Scientist: The target is the polymerase nucleotidyl transferase domain-containing protein from Patescibacteria group.

Target sequence: MAAKIHLDQALLSQVRHYQENLTNAGIKARLIIFGSQAKKKAKPWSDIDVCVVSDIFGKNRHTERVRLMRLTDEISLDIEPHPYHPKDLADKWDPLAQEIRKYGVAWREAAP

Starting binder sequence: SVAASEGLPDNDDDTIAELQRKLGIHIAELNATIAKFNAFQARRAARGGGGEEEEEDEQTEAYYLYNIRMIIRLIHKANKRIAIKKAQ

Every structure and effect we discuss is a computer prediction, judged at the modelled interface, not a laboratory measurement. The first mutant carries three mutations in the binder: alanine 4 to aspartate in helix 1, glutamate 58 to aspartate in helix 3, and lysine 85 to alanine near the end of helix 3. How does it compare with the starting design?

Colleague: Predicted binding is improved, so all three mutations enter the template. None of these positions has a steady contact with the target, before or after. The differences appear elsewhere: the binder's Asp12 now also packs against the target's Trp45, and the binder's Arg73 gains a salt bridge with the target's Glu80. The contacts don't show how the mutations lead to those changes, and the three can't be separated.

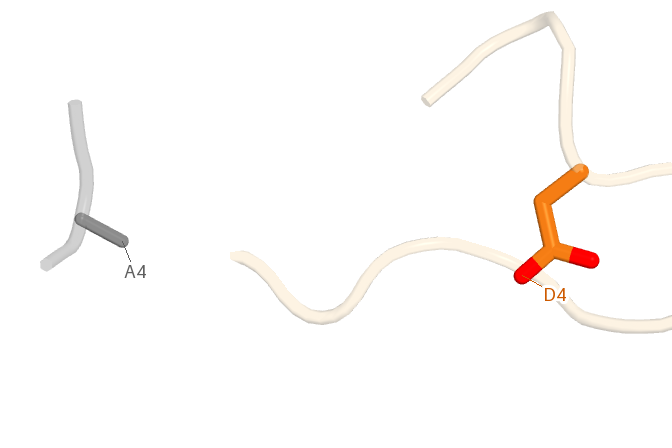
Close-up of alanine 4 to aspartate, with the old side chain in gray and the new one in orange; no target residue, which would be blue, is close enough to be drawn. Throughout, dashed lines are the polar contacts of just the one model drawn; the description keeps to bonds found in a majority of the models.

Scientist: Next is a single mutation toward the end of helix 3, arginine 81 to phenylalanine. What happens there?

Colleague: Predicted binding is strongly reduced, and the template keeps its arginine. In the template, Arg81 lies against the target's Trp45. With phenylalanine, the model no longer gives a placement of the binder that can be trusted, so there are no new contacts to interpret. Losing the positive charge may be part of the problem: an aromatic partner for Trp45 is evidently not enough here.

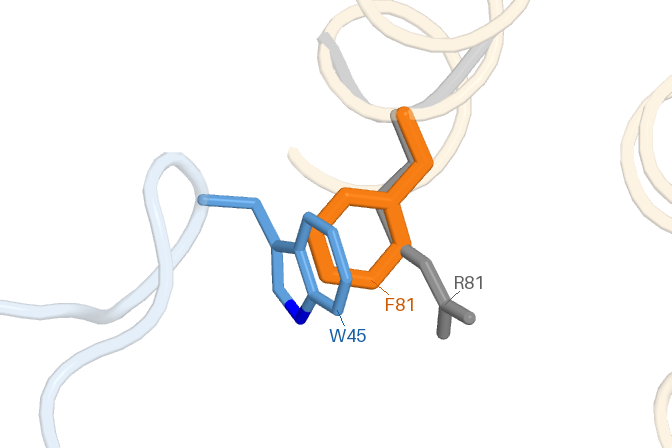
Close-up of arginine 81 to phenylalanine, with the target's Trp45 drawn.

Scientist: And histidine 76 to asparagine, one helical turn or so earlier in helix 3?

Colleague: This one also leaves predicted binding strongly reduced, so His76 stays. It packs on the target's Leu77 and hydrogen-bonds to the target's Asp78. The asparagine mutant has no reliable predicted placement, which means the fate of those two contacts is unknown. Asparagine is polar too, but smaller and without a ring, so it probably can't cover Leu77 as well.

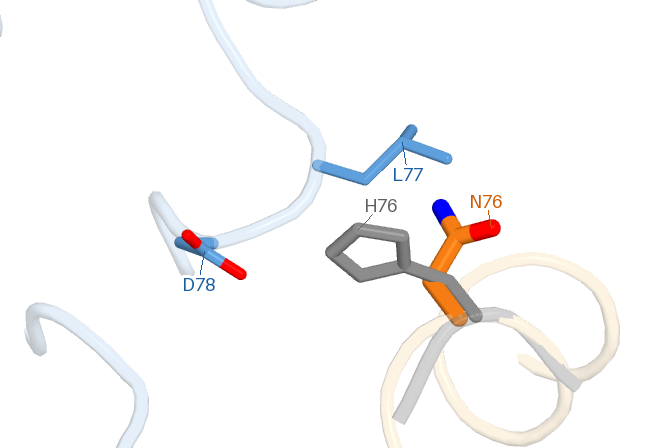
Close-up of histidine 76 to asparagine, with the target's Leu77 and Asp78 drawn.

Scientist: The next mutant changes arginine 69 to leucine, in the middle of helix 3. Is the charge needed there?

Colleague: Apparently not: predicted binding is improved, and Leu69 joins the template. The old arginine packs on the target's Met69 and Arg70 and forms a salt bridge with the target's Asp73, but it also sits close to Arg70, which has the same charge. Leucine gives up the salt bridge and packs on the target's Val66 and Met69 instead. A likely reason for the gain is that a greasy side chain suits those two neighbours and removes the repulsion.

The change isn't free of losses. Asp12 and Ile84 of the binder lose their packing on Trp45, and Arg73 loses a hydrogen bond to the backbone of the target's Leu77, while the binder's Lys77 gains packing on Trp45.

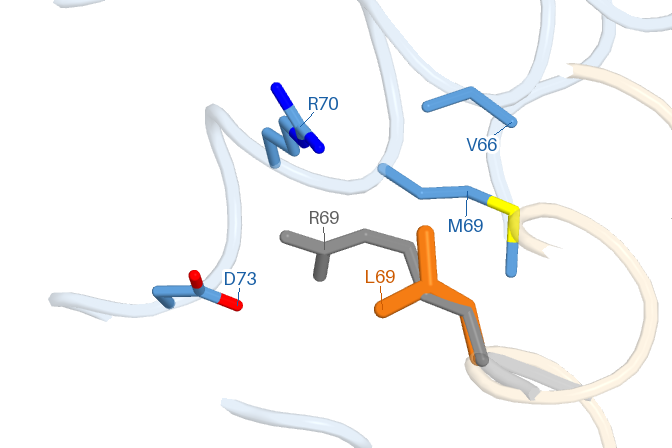
Close-up of arginine 69 to leucine, with the target's Val66, Met69, Arg70 and Asp73 drawn.

Scientist: Now three mutations together: proline 9 to leucine in the loop before helix 2, then histidine 26 to leucine and asparagine 38 to glutamine, both within helix 2. Do they matter?

Colleague: Together they do. Predicted binding is improved again, and the template takes on all three. As with the first mutant, none of the changed residues has a steady contact with the target in either version. Asp12 and Ile84 regain their packing on Trp45, whereas Lys77 loses its own. That exchange doesn't clearly account for the gain, and nothing here tells us which of the three mutations is responsible.

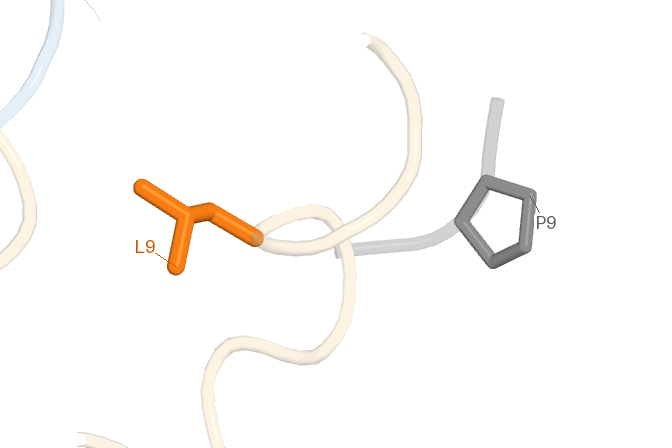
Close-up of proline 9 to leucine, with no target residue close enough to be drawn.

Scientist: The next mutant has three mutations at contact positions: aspartate 12 to glutamine in the loop, plus lysine 80 to asparagine and arginine 81 to lysine in helix 3. What does the prediction say?

Colleague: Predicted binding falls sharply, so none is kept. In the template, Asp12 packs on the target's Lys43 and Trp45, Lys80 packs on Trp45 and forms a salt bridge with Asp78, and Arg81 packs on Trp45. The mutant's placement is too uncertain to read any contacts from it. Two of the mutations remove a charge, aspartate 12 opposite a lysine and lysine 80 opposite an aspartate, which is a plausible cause, though the combination hides each one's share.

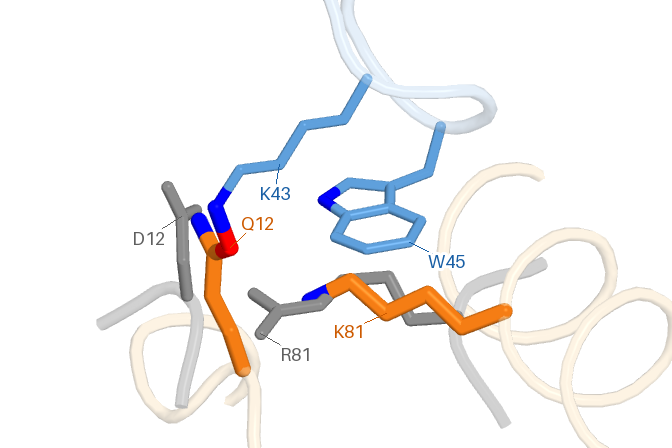
Close-up of aspartate 12 to glutamine and arginine 81 to lysine, with the target's Lys43 and Trp45 drawn.

Scientist: What about arginine 73 to proline, in helix 3?

Colleague: A large loss: predicted binding is strongly reduced, and the arginine remains. Arg73 is the busiest contact residue in the template. Its side chain hydrogen-bonds to the backbone of the target's Met69 and Ile79 and to Thr72, forms a salt bridge with Glu80, and packs on Met69 and Leu77. The proline mutant has no dependable pose. Proline can offer neither the charge nor the hydrogen bonds, and it tends to disrupt a helix, so this result probably reflects more than the side chain alone.

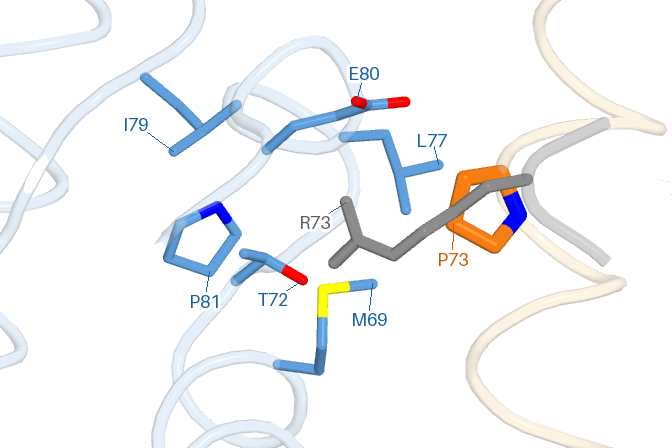
Close-up of arginine 73 to proline, with the target's Met69, Thr72, Leu77, Ile79, Glu80 and Pro81 drawn.

Scientist: Then leucine 65 to phenylalanine, methionine 70 to valine and arginine 81 to histidine, all in helix 3 and all at once?

Colleague: Predicted binding is reduced, and the template is unchanged. Leu65 normally packs on the target's Val66, but Phe65 makes only slight contact with it. Met70 packs on the target's Met69, while the shorter Val70 just grazes Met69 and Arg65. His81 still packs on Trp45.

Elsewhere, Asp12 gains a hydrogen bond to Trp45, but the binder's Ala62 loses its packing on the target's His62 and Thr63. The weaker packing along the helix fits the result, without showing which mutation costs most.

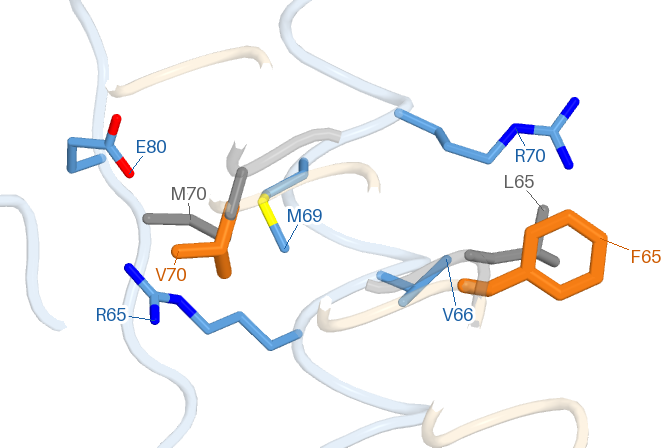
Close-up of leucine 65 to phenylalanine and methionine 70 to valine, with the target's Arg65, Val66, Met69, Arg70 and Glu80 drawn.

Scientist: Another triple, this time near the start of the contact stretch of helix 3: alanine 62 to leucine, tyrosine 63 to alanine and tyrosine 66 to phenylalanine. Better or worse?

Colleague: Worse, with predicted binding reduced, so the template holds. Leu62 packs on the target's Thr63 and Val66 but gives up His62. Ala63 has no steady contact, where Tyr63 had packed on His62. Phe66 keeps His62 and Met69 and adds Val66, but loses Arg65.

The binder's Leu65 and Leu69 also lose their packing on Val66. One reading is that the larger residue at 62 takes Val66 at its neighbours' expense, but the three mutations can't be told apart.

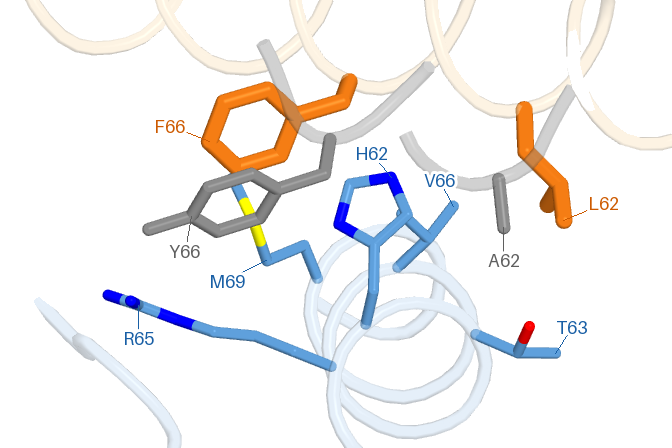
Close-up of tyrosine 66 to phenylalanine and alanine 62 to leucine, with the target's His62, Thr63, Arg65, Val66 and Met69 drawn.

Scientist: Lysine 77 to tryptophan, again in helix 3. Could a big aromatic residue do more there?

Colleague: It does much less: predicted binding is strongly reduced, and Lys77 stays. In the current template the lysine has only light contact with the target's Trp45 and Asp47. Trp77 packs on Asp47 but no longer touches Trp45. Asp12 gains a salt bridge with Lys43, yet Ala62 loses His62 and Thr63, and Tyr66 loses its packing on Arg65. Replacing a positive charge beside the acidic Asp47 with a bulky, uncharged ring is probably a poor exchange.

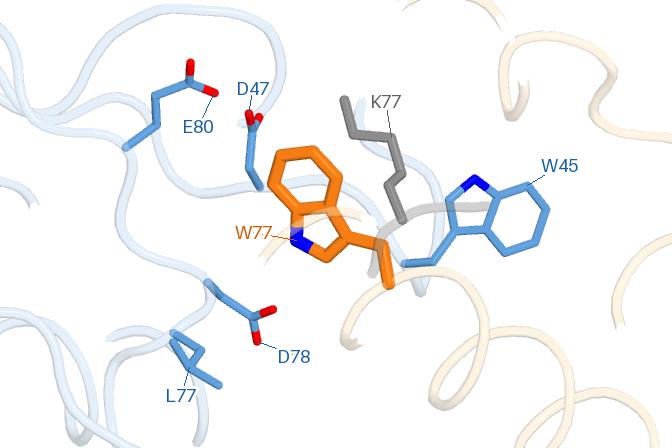
Close-up of lysine 77 to tryptophan, with the target's Trp45, Asp47, Leu77, Asp78 and Glu80 drawn.

Scientist: And tyrosine 66 to lysine, on its own?

Colleague: Predicted binding is again strongly reduced, and the tyrosine is retained. Tyr66 packs on the target's His62, Arg65 and Met69. Lys66 keeps His62 and picks up Val66, but loses the other two. Around it, Ala62 loses His62, Leu69 loses Val66 and Met70 loses Met69, while Lys77 gains a salt bridge with Glu80. A likely reason is that lysine brings a positive charge near Arg65 and has no aromatic ring to pack with.

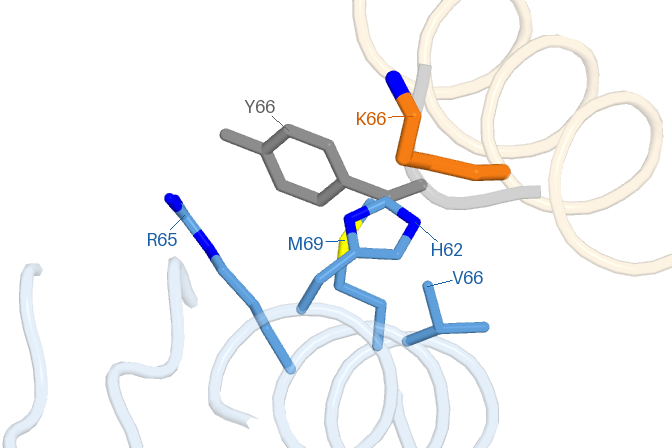
Close-up of tyrosine 66 to lysine, with the target's His62, Arg65, Val66 and Met69 drawn.

Scientist: Arginine 81 to lysine was part of an earlier triple. What does it do alone?

Colleague: Very little. Predicted binding is essentially unchanged, and with no gain the template keeps arginine. Lys81 still packs on Trp45, and the side chain of the neighbouring Lys80 gains a hydrogen bond to Trp45's backbone. Both residues are long and positively charged, which probably explains why they are interchangeable. It also suggests that the damage in the earlier triple came mainly from the changes at 12 and 80, or from the combination.

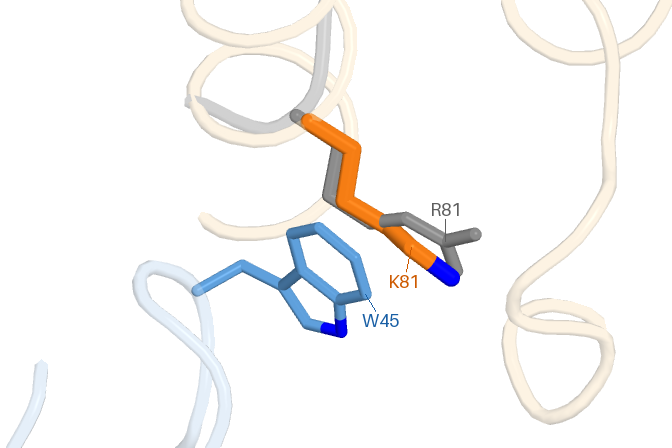
Close-up of arginine 81 to lysine, with the target's Trp45 drawn.

Scientist: The same lysine now comes with alanine 62 to methionine and leucine 65 to phenylalanine. How does that mutant fare?

Colleague: Predicted binding is reduced, so nothing carries over. Met62 packs on the target's Thr63 and Val66 but loses His62, and Phe65 has only faint contact with Val66 and Arg70. Lys81 stays on Trp45, and Tyr66 adds packing on Val66. Since the lysine is neutral alone, the loss more likely comes from 62, 65 or both, perhaps because larger side chains fit poorly there.

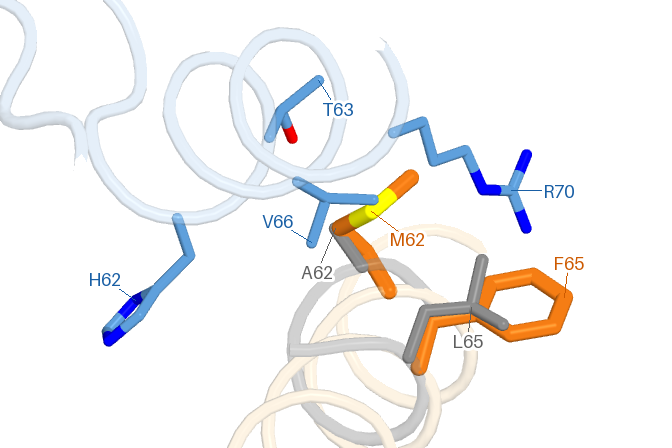
Close-up of alanine 62 to methionine and leucine 65 to phenylalanine, with the target's His62, Thr63, Val66 and Arg70 drawn.

Scientist: Suppose leucine 65 becomes aspartate instead, facing the target's Arg70?

Colleague: Predicted binding is reduced, and Leu65 remains in the template. Asp65 does form a salt bridge with Arg70, and it still packs on Val66. The new ion pair evidently doesn't compensate, probably because a charged group is a poor match for the greasy Val66.

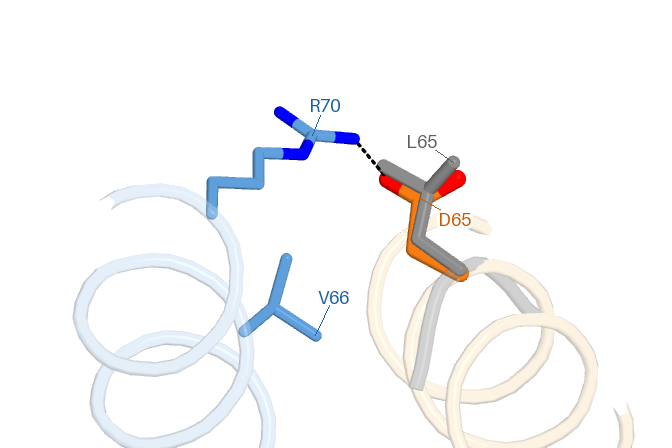
Close-up of leucine 65 to aspartate, with the target's Val66 and Arg70 drawn.

Scientist: Serine 5 to valine, back in helix 1?

Colleague: Here predicted binding is improved, and Val5 enters the template. Neither residue has a steady contact with the target, and no other contact is listed as changing. The gain is therefore unexplained by the interface. An effect on the binder's own folding is possible, but nothing shown here establishes it.

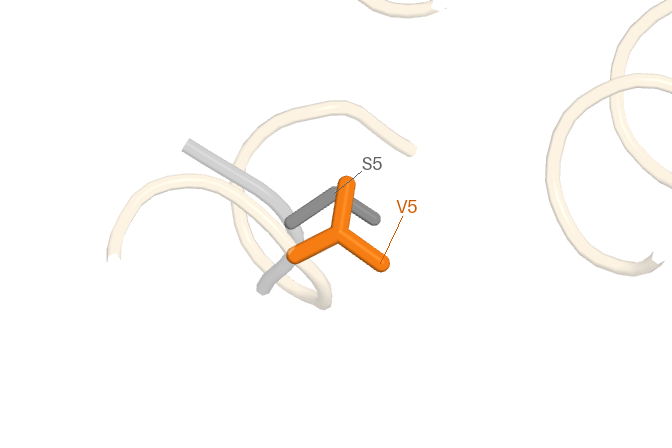
Close-up of serine 5 to valine, with no target residue close enough to be drawn.

Scientist: One more triple: alanine 3 to glutamate in helix 1, glycine 24 to alanine in helix 2 and methionine 70 to glutamine in helix 3?

Colleague: Predicted binding is strongly reduced, and all three are dropped. Positions 3 and 24 have no steady target contact in either version. Gln70 still packs on the target's Met69, as Met70 does, though a polar side chain is probably a weaker partner for it.

Nearby, Tyr63 loses His62, Tyr66 loses its hydrogen bond to Arg65, and Arg73 loses its packing on Leu77 while gaining a hydrogen bond to that residue's backbone. Those losses fit the direction of the result, but no single mutation can be blamed.

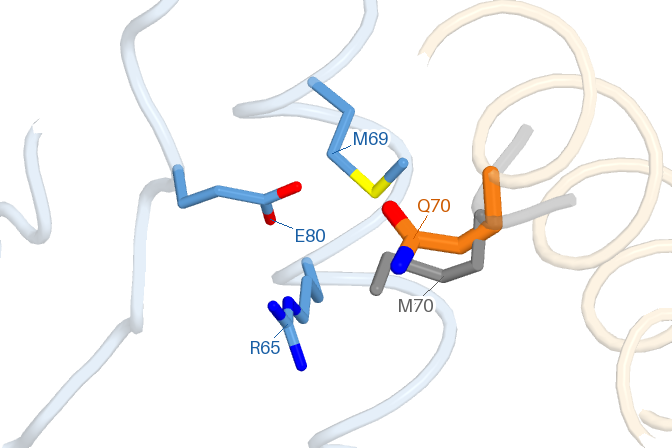
Close-up of methionine 70 to glutamine, with the target's Arg65, Met69 and Glu80 drawn.

Scientist: Which design is the best overall, then?

Colleague: The template after serine 5 to valine. It combines Asp4, Val5, Leu9, Leu26, Gln38, Asp58, Leu69 and Ala85, and its predicted binding is greatly improved over the starting design. Only Leu69 among these touches the target.

Best binder sequence: SVADVEGLLDNDDDTIAELQRKLGILIAELNATIAKFQAFQARRAARGGGGEEEEEDDQTEAYYLYNILMIIRLIHKANKRIAIAKAQ

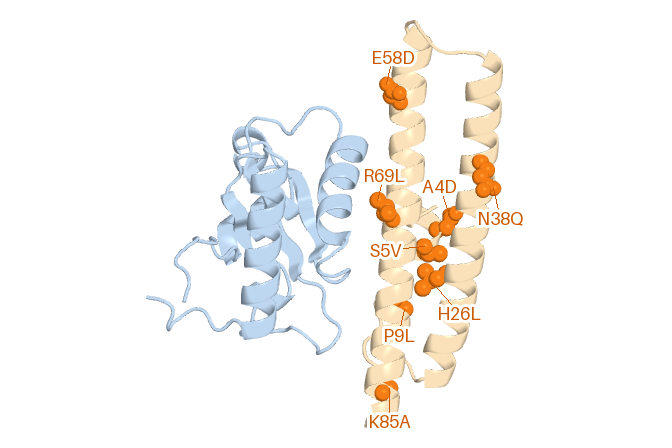
The whole final complex, with the target in pale blue, the binder in pale orange, and the side chains that differ from the start as orange spheres.

Scientist: What does this target want from a binder?

Colleague: The predictions favor one long helix, helix 3, with two kinds of surface. Its first half faces the target's helical residues 62 to 72 and favors packing. Leucine is preferred at 69 over arginine, and at 65 over aspartate. Tyrosine at 66 is far better than lysine. Small alanine at 62, tyrosine at 63 and methionine at 70 look worth keeping, but their replacements were tried only in combinations, as was phenylalanine at 65 and 66.

The second half faces Trp45, Asp47 and the stretch from Leu77 to Glu80, and favors long, polar or positively charged side chains: Arg73, His76, Lys77, Lys80, and arginine or lysine at 81. Avoid aromatic replacements at 77 and 81, asparagine at 76, and proline at 73. That proline doesn't tell us how another side chain would do. Asp12, near Lys43, and Lys80 are best left alone, though the evidence comes from a shared mutant.

Positions away from the interface deserve attention too. Several mutations there accompany improved predictions, and valine at 5 does so alone, for reasons the contacts don't reveal.